# Side-chain changes in a nanobody against a bacterial TfoX domain protein

The target is a bacterial TfoX N-terminal domain-containing protein.

Target sequence: MEEQKALFEQIRAKLIEKEKLVTTGKMMSTEAIKYDGNVFAFISKNGNMVFKFGKNFDPEAQDFESIPFNPFKNKGPLAGWFEVSFSQQELWESLTLEALTVIKKNK

Starting nanobody, numbered sequentially along the chain: EVQLVESGGGLVQPGRSLTLSCAASGFTVDSYLTGWYRQAPGKQRELVAAIVDELEYYADSVKGRFTISRDNAKNSIYLQMNSLRPEDTALYYCAAVDRVTGRRYWGQGTQVTVSS

Folding the sequences together gives this model.
């Protein structure tokens, strides 16, 4: 968890330096990244990053593994959010940039 | 069909400069998130630099030494690598992400070796 959180915080800090509207935040009691007040990425309690890639994102079409993020016991996953494990940490920076572009386009 | 072709790799001495090029076809480079990754032997592939819209993003290890750029007329992206060090030795990949679908495309890579 320590290593996963450190990488997340490093990525977040770099984006805050580059983008005026990128700020820290919270999502489901964990640390998150916001653009213009809206969360687009966060670190899960399991130490994985979760990204708002949106409803057009198809995990089956990717060359990396992701799963729909489901924080619920009795419901389906949270639509448009996808979890990417720390075992694929080399992709976390680029995936964060991708999620940023998605939330920017929704403005 | 999307294709990415890297060129410009080679053997250079420490402290020298090298420019990598990535020629794209099947999309326009200003419509995708594009960038450069590198992988040294025995290490994980890492993001080096990325460009999307007005944003340029750099790994801490290359910040201030490398510059990513885009030439829309040639439909190409570039990586200017200055003050090269032995630890920059790696296979460098061009990558592009479709901003609508999230699909990723990779080139085959170009080798950069920094050695005395």
């Amino acid at each position: 968890m320590e290593e996963q959180k450190a990488l997340f915080e490093q990525i977040r800090a770099k984006l805050i330096e580059k983008e005026k509207l990128v700020t820290t935040g919270k999502m489901m009691s964990t640390e998150a990244i916001k653009y213009d007040g809206n969360v687009f990425a966060f670190i899960s309690k399991n130490g994985n990053m979760v990204f708002k890639f949106g409803k057009n994102f198809d995990p089956e079409a990717q060359d990396f593994e992701s799963i729909p993020f489901n924080p619920f016991k009795n419901k389906g996953p949270l639509a448009g959010w996808f979890e990417v494990s720390f075992s694929q940490q080399e992709l976390w920076e680029s995936l964060t940039l991708e999620a940023l572009t998605v939330i920017k386009k929704n403005k | 069909e999307v294709q990415l072709v890297e060129s410009g790799g080679g053997l250079v001495q420490p402290g020298r400069s090298l420019t990598l090029s990535c020629a794209a076809s099947g999309f326009t480079v200003d419509s995708y998130l594009t960038g450069w990754y590198r992988q040294a032997p025995g290490k994980q592939r890492e993001l080096v630099a990325a460009i999307v819209d007005e944003l340029e993003y750099y790994a801490d290890s290359v910040k201030g030494r490398f510059t990513i750029s885009r030439d829309n007329a040639k439909n190409s992206i570039y990586l200017q690598m200055n003050s090269l060090r032995p630890e920059d030795t790696a296979l460098y990949y061009c990558a592009a992400v479709d901003r609508v679908t999230g699909r990723r495309y990779w080139g085959q890579g170009t080798q950069v070796t920094v050695s005395s």

Every structure and binding effect described here is a computer prediction, not a measurement.

Design 1. With T101N, the nanobody's predicted grip on the target tightens. Binder position 101 lies in CDR3, the third binding loop, where threonine only grazes the target's Asn56, Phe57, Asp58 and Gln62. Asparagine grazes the same residues, but nearby the binder's Arg99 gains a hydrogen bond to the backbone of the target's Thr101. The benefit may therefore be indirect, coming from how the loop settles. T101N is carried forward.

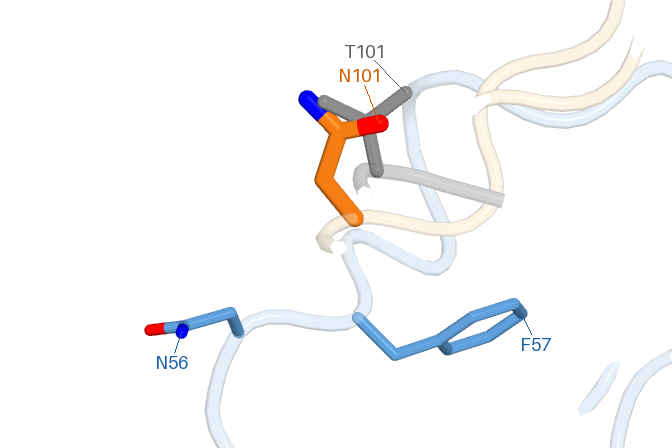
T101N beside the target's Asn56 and Phe57, with the old side chain in gray, the new one in orange and target residues in blue. In every panel, a dashed line is a polar contact in that particular model; the text follows the consensus of the predictions, so the two can differ.

Design 2. The prediction for A50N is a large setback relative to the best design so far. The binder's Ala50, in CDR2, makes only light contact with the target's Leu97, and with asparagine there the nanobody has no reliable modelled position on the target. A larger, polar side chain may fit poorly beside that leucine, so a light contact need not mean spare room. Alanine stays.

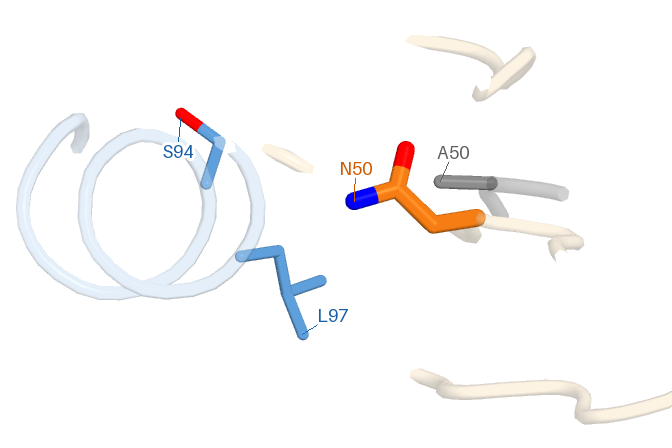
A50N, shown with the target's Ser94 and Leu97.

Design 3. Under V100D, predicted binding is better. The binder's Val100, in CDR3, rests against the target's Asn56, whereas aspartate forms a salt bridge with the target's Lys105. The likely gain comes from trading a greasy side chain against a polar neighbor for a pair of opposite charges. V100D joins T101N in the best design so far.

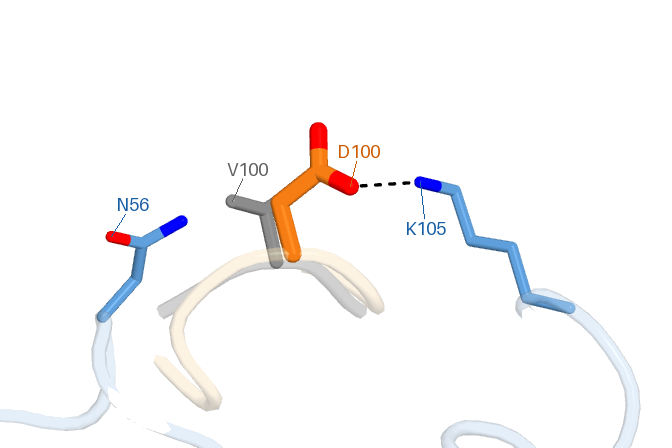
V100D, shown with the target's Asn56 and Lys105.

Design 4. Variant L33V is modelled as a severely compromised binder. The binder's Leu33, in CDR1, nestles against Leu97, Glu98 and Thr101 on a target helix. With valine, no dependable arrangement of the complex emerges. Valine is also hydrophobic, but it is shorter and branches closer to the backbone, so it probably cannot fill the same space. The change is dropped.

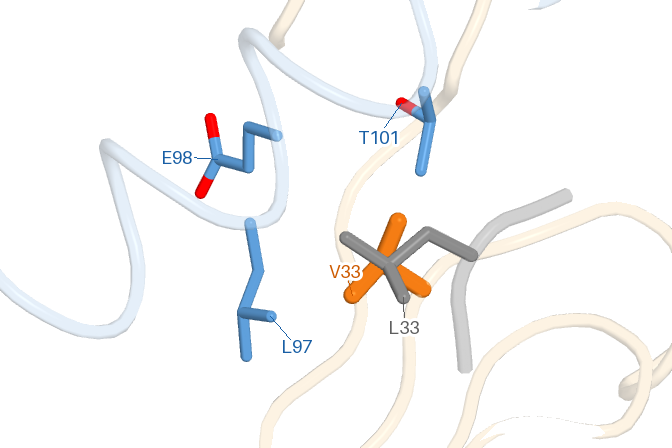
L33V, shown with the target's Leu97, Glu98 and Thr101.

Design 5. If the nanobody instead carries L33R, it is expected to bind far less strongly. Arginine might look like a partner for the target's Glu98, but leucine's packing gives way to a complex that cannot be placed with confidence. A long, charged side chain seems a poor match for a spot that also includes the target's hydrophobic Leu97. The binder keeps Leu33.

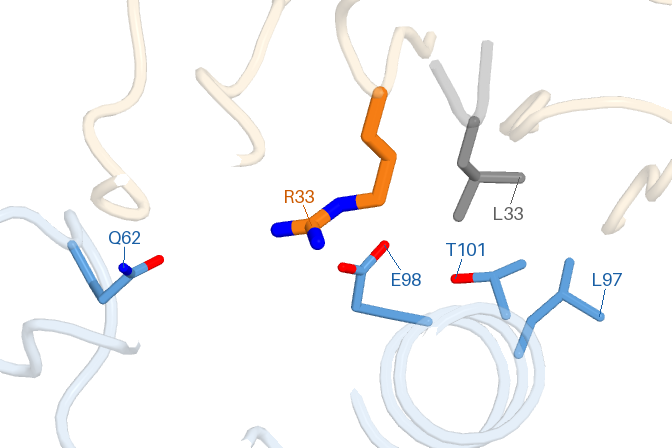
L33R, shown with the target's Gln62, Leu97, Glu98 and Thr101.

Design 6. As a variant of the best design so far, R104T is predicted to be a much weaker binder. The binder's Arg104, in CDR3, forms a salt bridge with the target's Glu98, and the threonine variant finds no convincing way to dock. Threonine has neither the charge nor the reach of arginine, which suggests that this pairing helps anchor the loop. Arginine is retained.

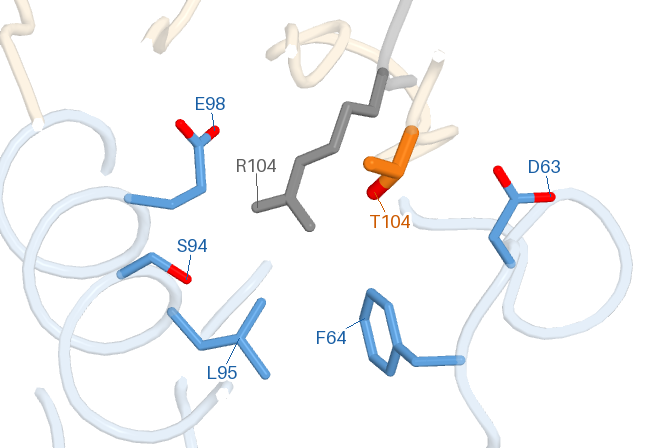
R104T, shown with the target's Asp63, Phe64, Ser94, Leu95 and Glu98.

Design 7. The computed grip of the Y57K variant loosens sharply. The binder's Tyr57, in CDR2, lies against the target's Lys14, Leu15, Glu93 and Leu97 and hydrogen-bonds to Glu93. With lysine, the nanobody's placement becomes uncertain. Lysine could in principle pair with the glutamate, but it lacks the broad ring that spans these residues, and it would bring positive charge close to the target's Lys14. The change is discarded.

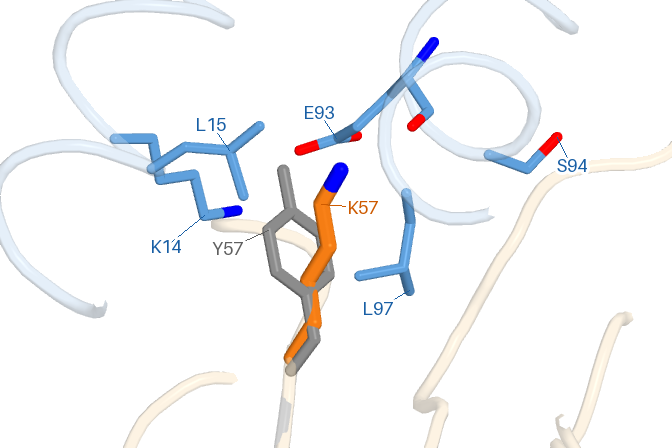
Y57K laid onto the earlier design's pose, with the target's Lys14, Leu15, Glu93, Ser94 and Leu97.

Design 8. For L33Q, the predicted result is a large setback. Glutamine at this CDR1 position still touches the target's Leu97 and makes hydrogen bonds to the target backbone at Ser94 and Glu98, but leucine's packing against Glu98 and Thr101 is gone. New hydrogen bonds are not automatically a gain, since a polar group must shed water to make them. Here they apparently fail to replace a snug hydrophobic fit, and leucine stays.

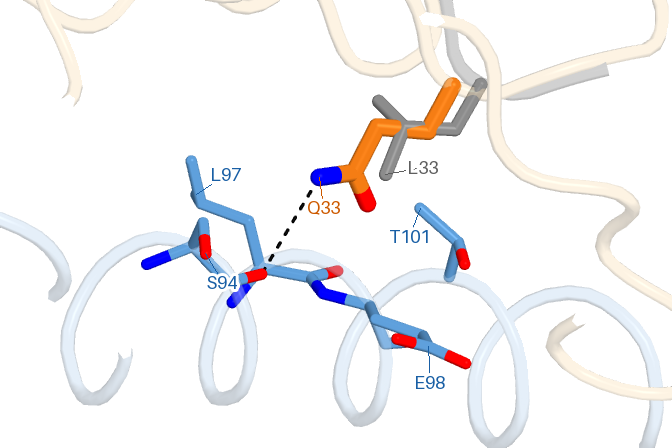
L33Q, shown with the target's Ser94, Leu97, Glu98 and Thr101.

Design 9. Under D98N, modelled binding is essentially unaffected. Neither aspartate nor asparagine at this position in the binder's CDR3 keeps up any contact with the target. Removing the charge while preserving the shape seems to matter little for a side chain that takes no direct part in the interface. The change is not carried forward.

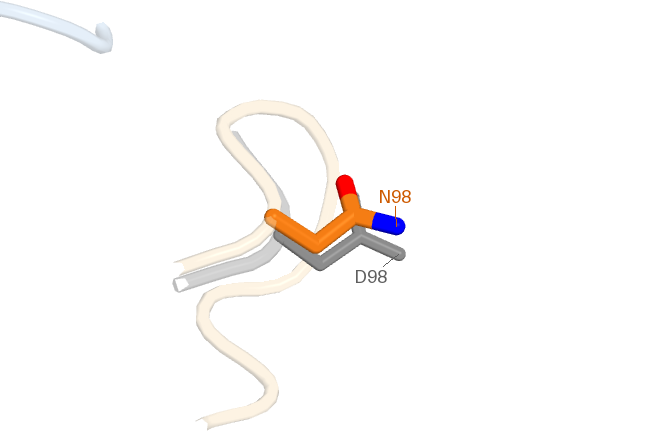
D98N, with no target residue close enough to be drawn.

Design 10. Variant Y57S comes out of the prediction as a weaker binder. Serine keeps the hydrogen bond to the target's Glu93 but loses the packing of the tyrosine ring. Elsewhere, the binder's Leu33 loses contact with the target's Thr101, as does the binder's Tyr37 with the target's Ser94. In return, the binder's Leu55 reaches the target's Leu97, and the binder's Lys63 no longer sits near the like-charged Lys18 of the target, but these do not compensate. Together with Y57K, this suggests that the ring supplies something a hydrogen bond alone cannot. Tyrosine stays.

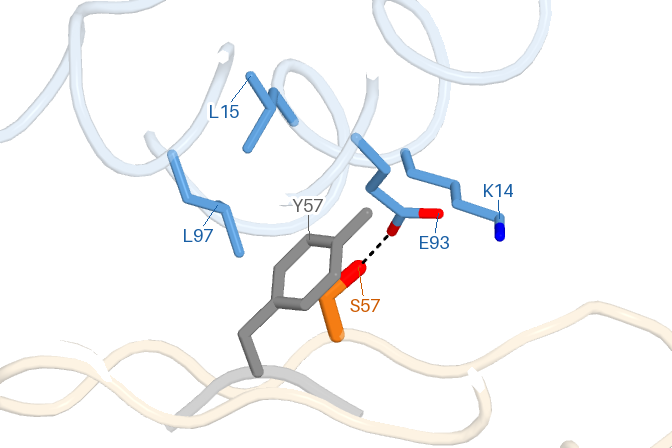
Y57S, shown with the target's Lys14, Leu15, Glu93 and Leu97.

Design 11. If the binder takes on L55Y, it is predicted to bind much less strongly. Its Leu55, in CDR2, only brushes the target's Lys18, Glu19, Leu97 and Leu100, yet tyrosine leaves the complex without a well-defined arrangement. Those faint contacts do not explain so large a loss, although the bulkier ring may be hard to accommodate. Leucine is retained.

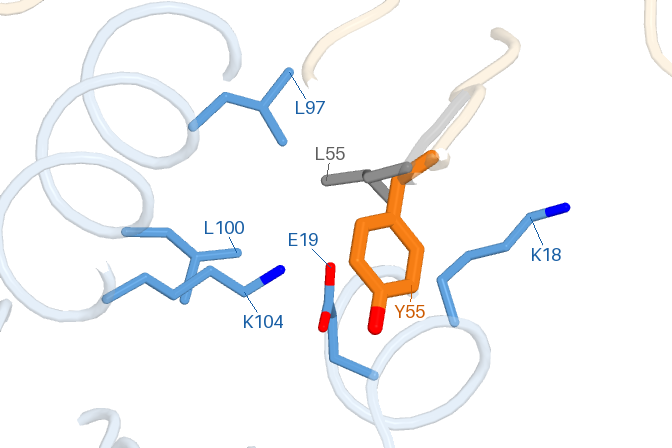
L55Y, shown with the target's Lys18, Glu19, Leu97, Leu100 and Lys104.

Design 12. As a variant of the best design so far, R99E is computed to be about equally effective. Glutamate in this CDR3 position lies against the target's Thr101 and Lys105 as arginine does, but lacks the hydrogen bond to the Thr101 backbone. Other contacts shift too. The binder's Glu56 gains a backbone hydrogen bond to the target's Lys18, the binder's Tyr57 trades the target's Lys14 and Glu93 for Lys18 and Glu19, and the binder's Leu33 slips off the target's Leu97. Gains and losses appear to cancel, and a negative charge near Lys105 produces no salt bridge from this position. Arginine stays.

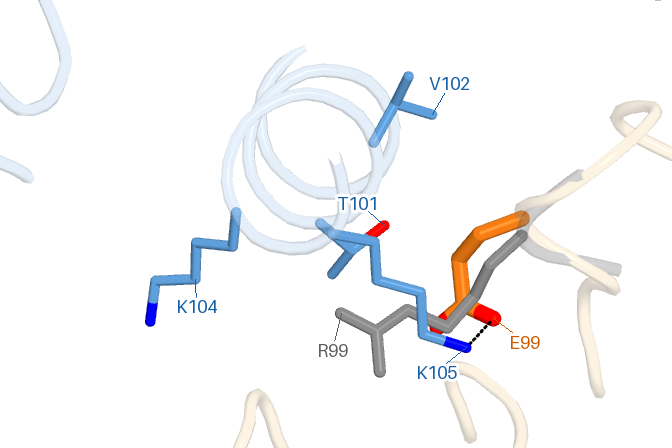
R99E, shown with the target's Thr101, Val102, Lys104 and Lys105.

Design 13. With D100L, the modelled grip on the target loosens. The salt bridge from the binder's Asp100 to the target's Lys105 disappears, and leucine merely skims the target's Asn56. Packing is also lost between the binder's Leu33 and the target's Thr101, and between the binder's Asn101 and the target's Asn56. Both valine and leucine fare worse than aspartate here, which points to charge as the useful property. Aspartate is kept.

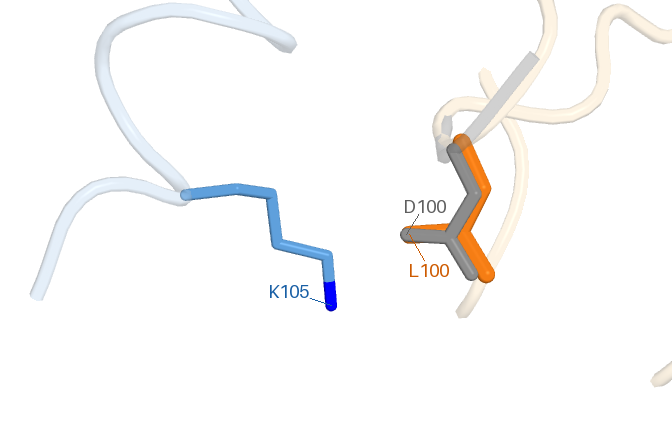
D100L, shown with the target's Lys105.

Design 14. The prediction for G102L is an improvement. The binder's Gly102, in CDR3, has only glancing contact with the target's Phe57, Gln62 and Glu98. Leucine settles against the target's Phe53, Phe57, Glu98 and Val102. The phenylalanines and valine offer a hydrophobic patch that glycine has no side chain to cover, and burying it probably accounts for the gain. G102L is carried forward with T101N and V100D.

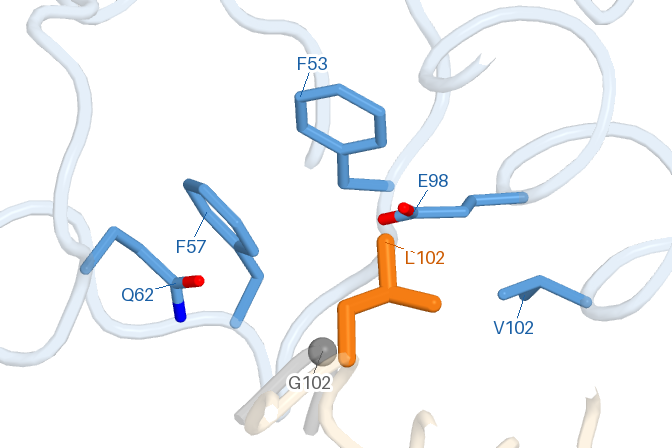
G102L, shown with the target's Phe53, Phe57, Gln62, Glu98 and Val102.

Design 15. Under L33G, binding is expected to be worse. Glycine gives up the CDR1 leucine's packing against the target's Leu97, Glu98 and Thr101 and makes no lasting contact of its own. The loss is milder than with valine, arginine or glutamine, but this design also carries G102L, so the comparison is not like for like. All of these results are consistent with a site suited to leucine's shape and hydrophobicity, and leucine stays.

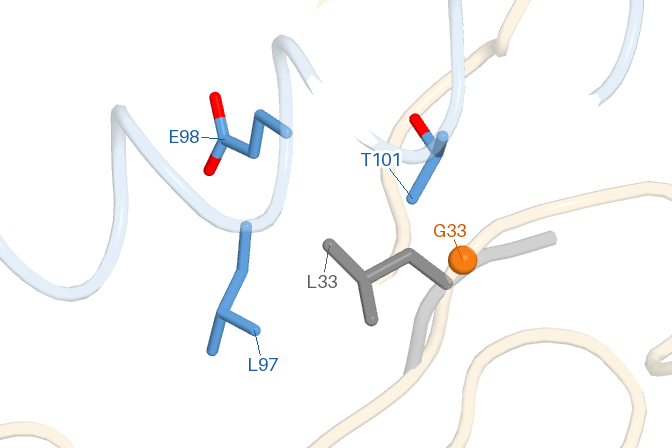
L33G, shown with the target's Leu97, Glu98 and Thr101.

Design 16. Variant R103L is predicted to behave much like the best design so far. The binder's Arg103, in CDR3, just reaches the target's Gln62, while leucine rests against the target's Ala61. Alanine offers little surface to bury, so this probably exchanges one minor contact for another. The change is not kept.

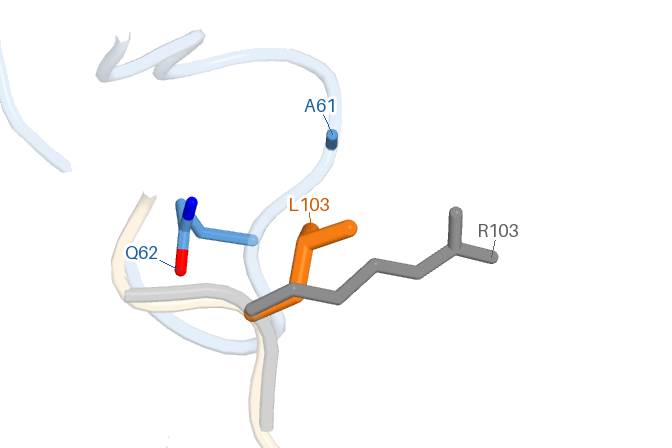
R103L, shown with the target's Ala61 and Gln62.

The best design overall combines V100D, T101N and G102L, all in CDR3. It is predicted to bind far better than the starting nanobody, although confidence in its modelled interface is only moderate.

Final sequence: EVQLVESGGGLVQPGRSLTLSCAASGFTVDSYLTGWYRQAPGKQRELVAAIVDELEYYADSVKGRFTISRDNAKNSIYLQMNSLRPEDTALYYCAAVDRDNLRRYWGQGTQVTVSS

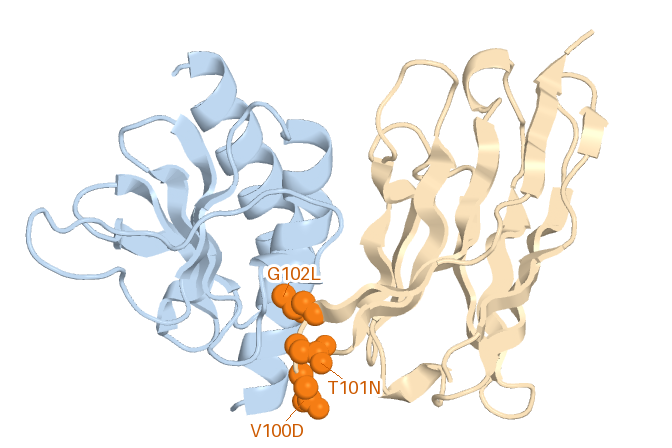
The whole final complex, with the target in pale blue, the binder in pale orange and the side chains changed by V100D, T101N and G102L as orange spheres.

The predictions favor a binder that packs closely along the target helix bearing Glu93, Leu97, Glu98 and Thr101. Leucine at binder position 33 covers part of that surface better than any replacement tried. Tyrosine at position 57 hydrogen-bonds to the target's Glu93, and its ring extends the packing to the target's Lys14 and Leu15. Framework residues add support that no change tests, with the binder's Tyr37 and Leu47 against the target's Ser94 and the binder's Asp60 paired with the target's Lys14.

In CDR3, the predictions favor matching each side chain to its own patch of target: a negative charge at position 100 for Lys105, a hydrophobic leucine at 102 for Phe53, Phe57 and Val102, and a long, positive arginine at 104 for Glu98 and, in the final design, Asp63. Asparagine is preferred to threonine at binder position 101, where it ends up against the target's Asn56. Binder positions 98, 99 and 103 each tolerate the one change tried there.

The changes to avoid, according to the predictions, are shrinking the binder's Leu33 or making it polar, removing the ring at 57, and removing the charges at 100 or 104. Enlarging lightly contacting residues also calls for care, since asparagine at binder position 50 and tyrosine at 55 both bring large predicted losses.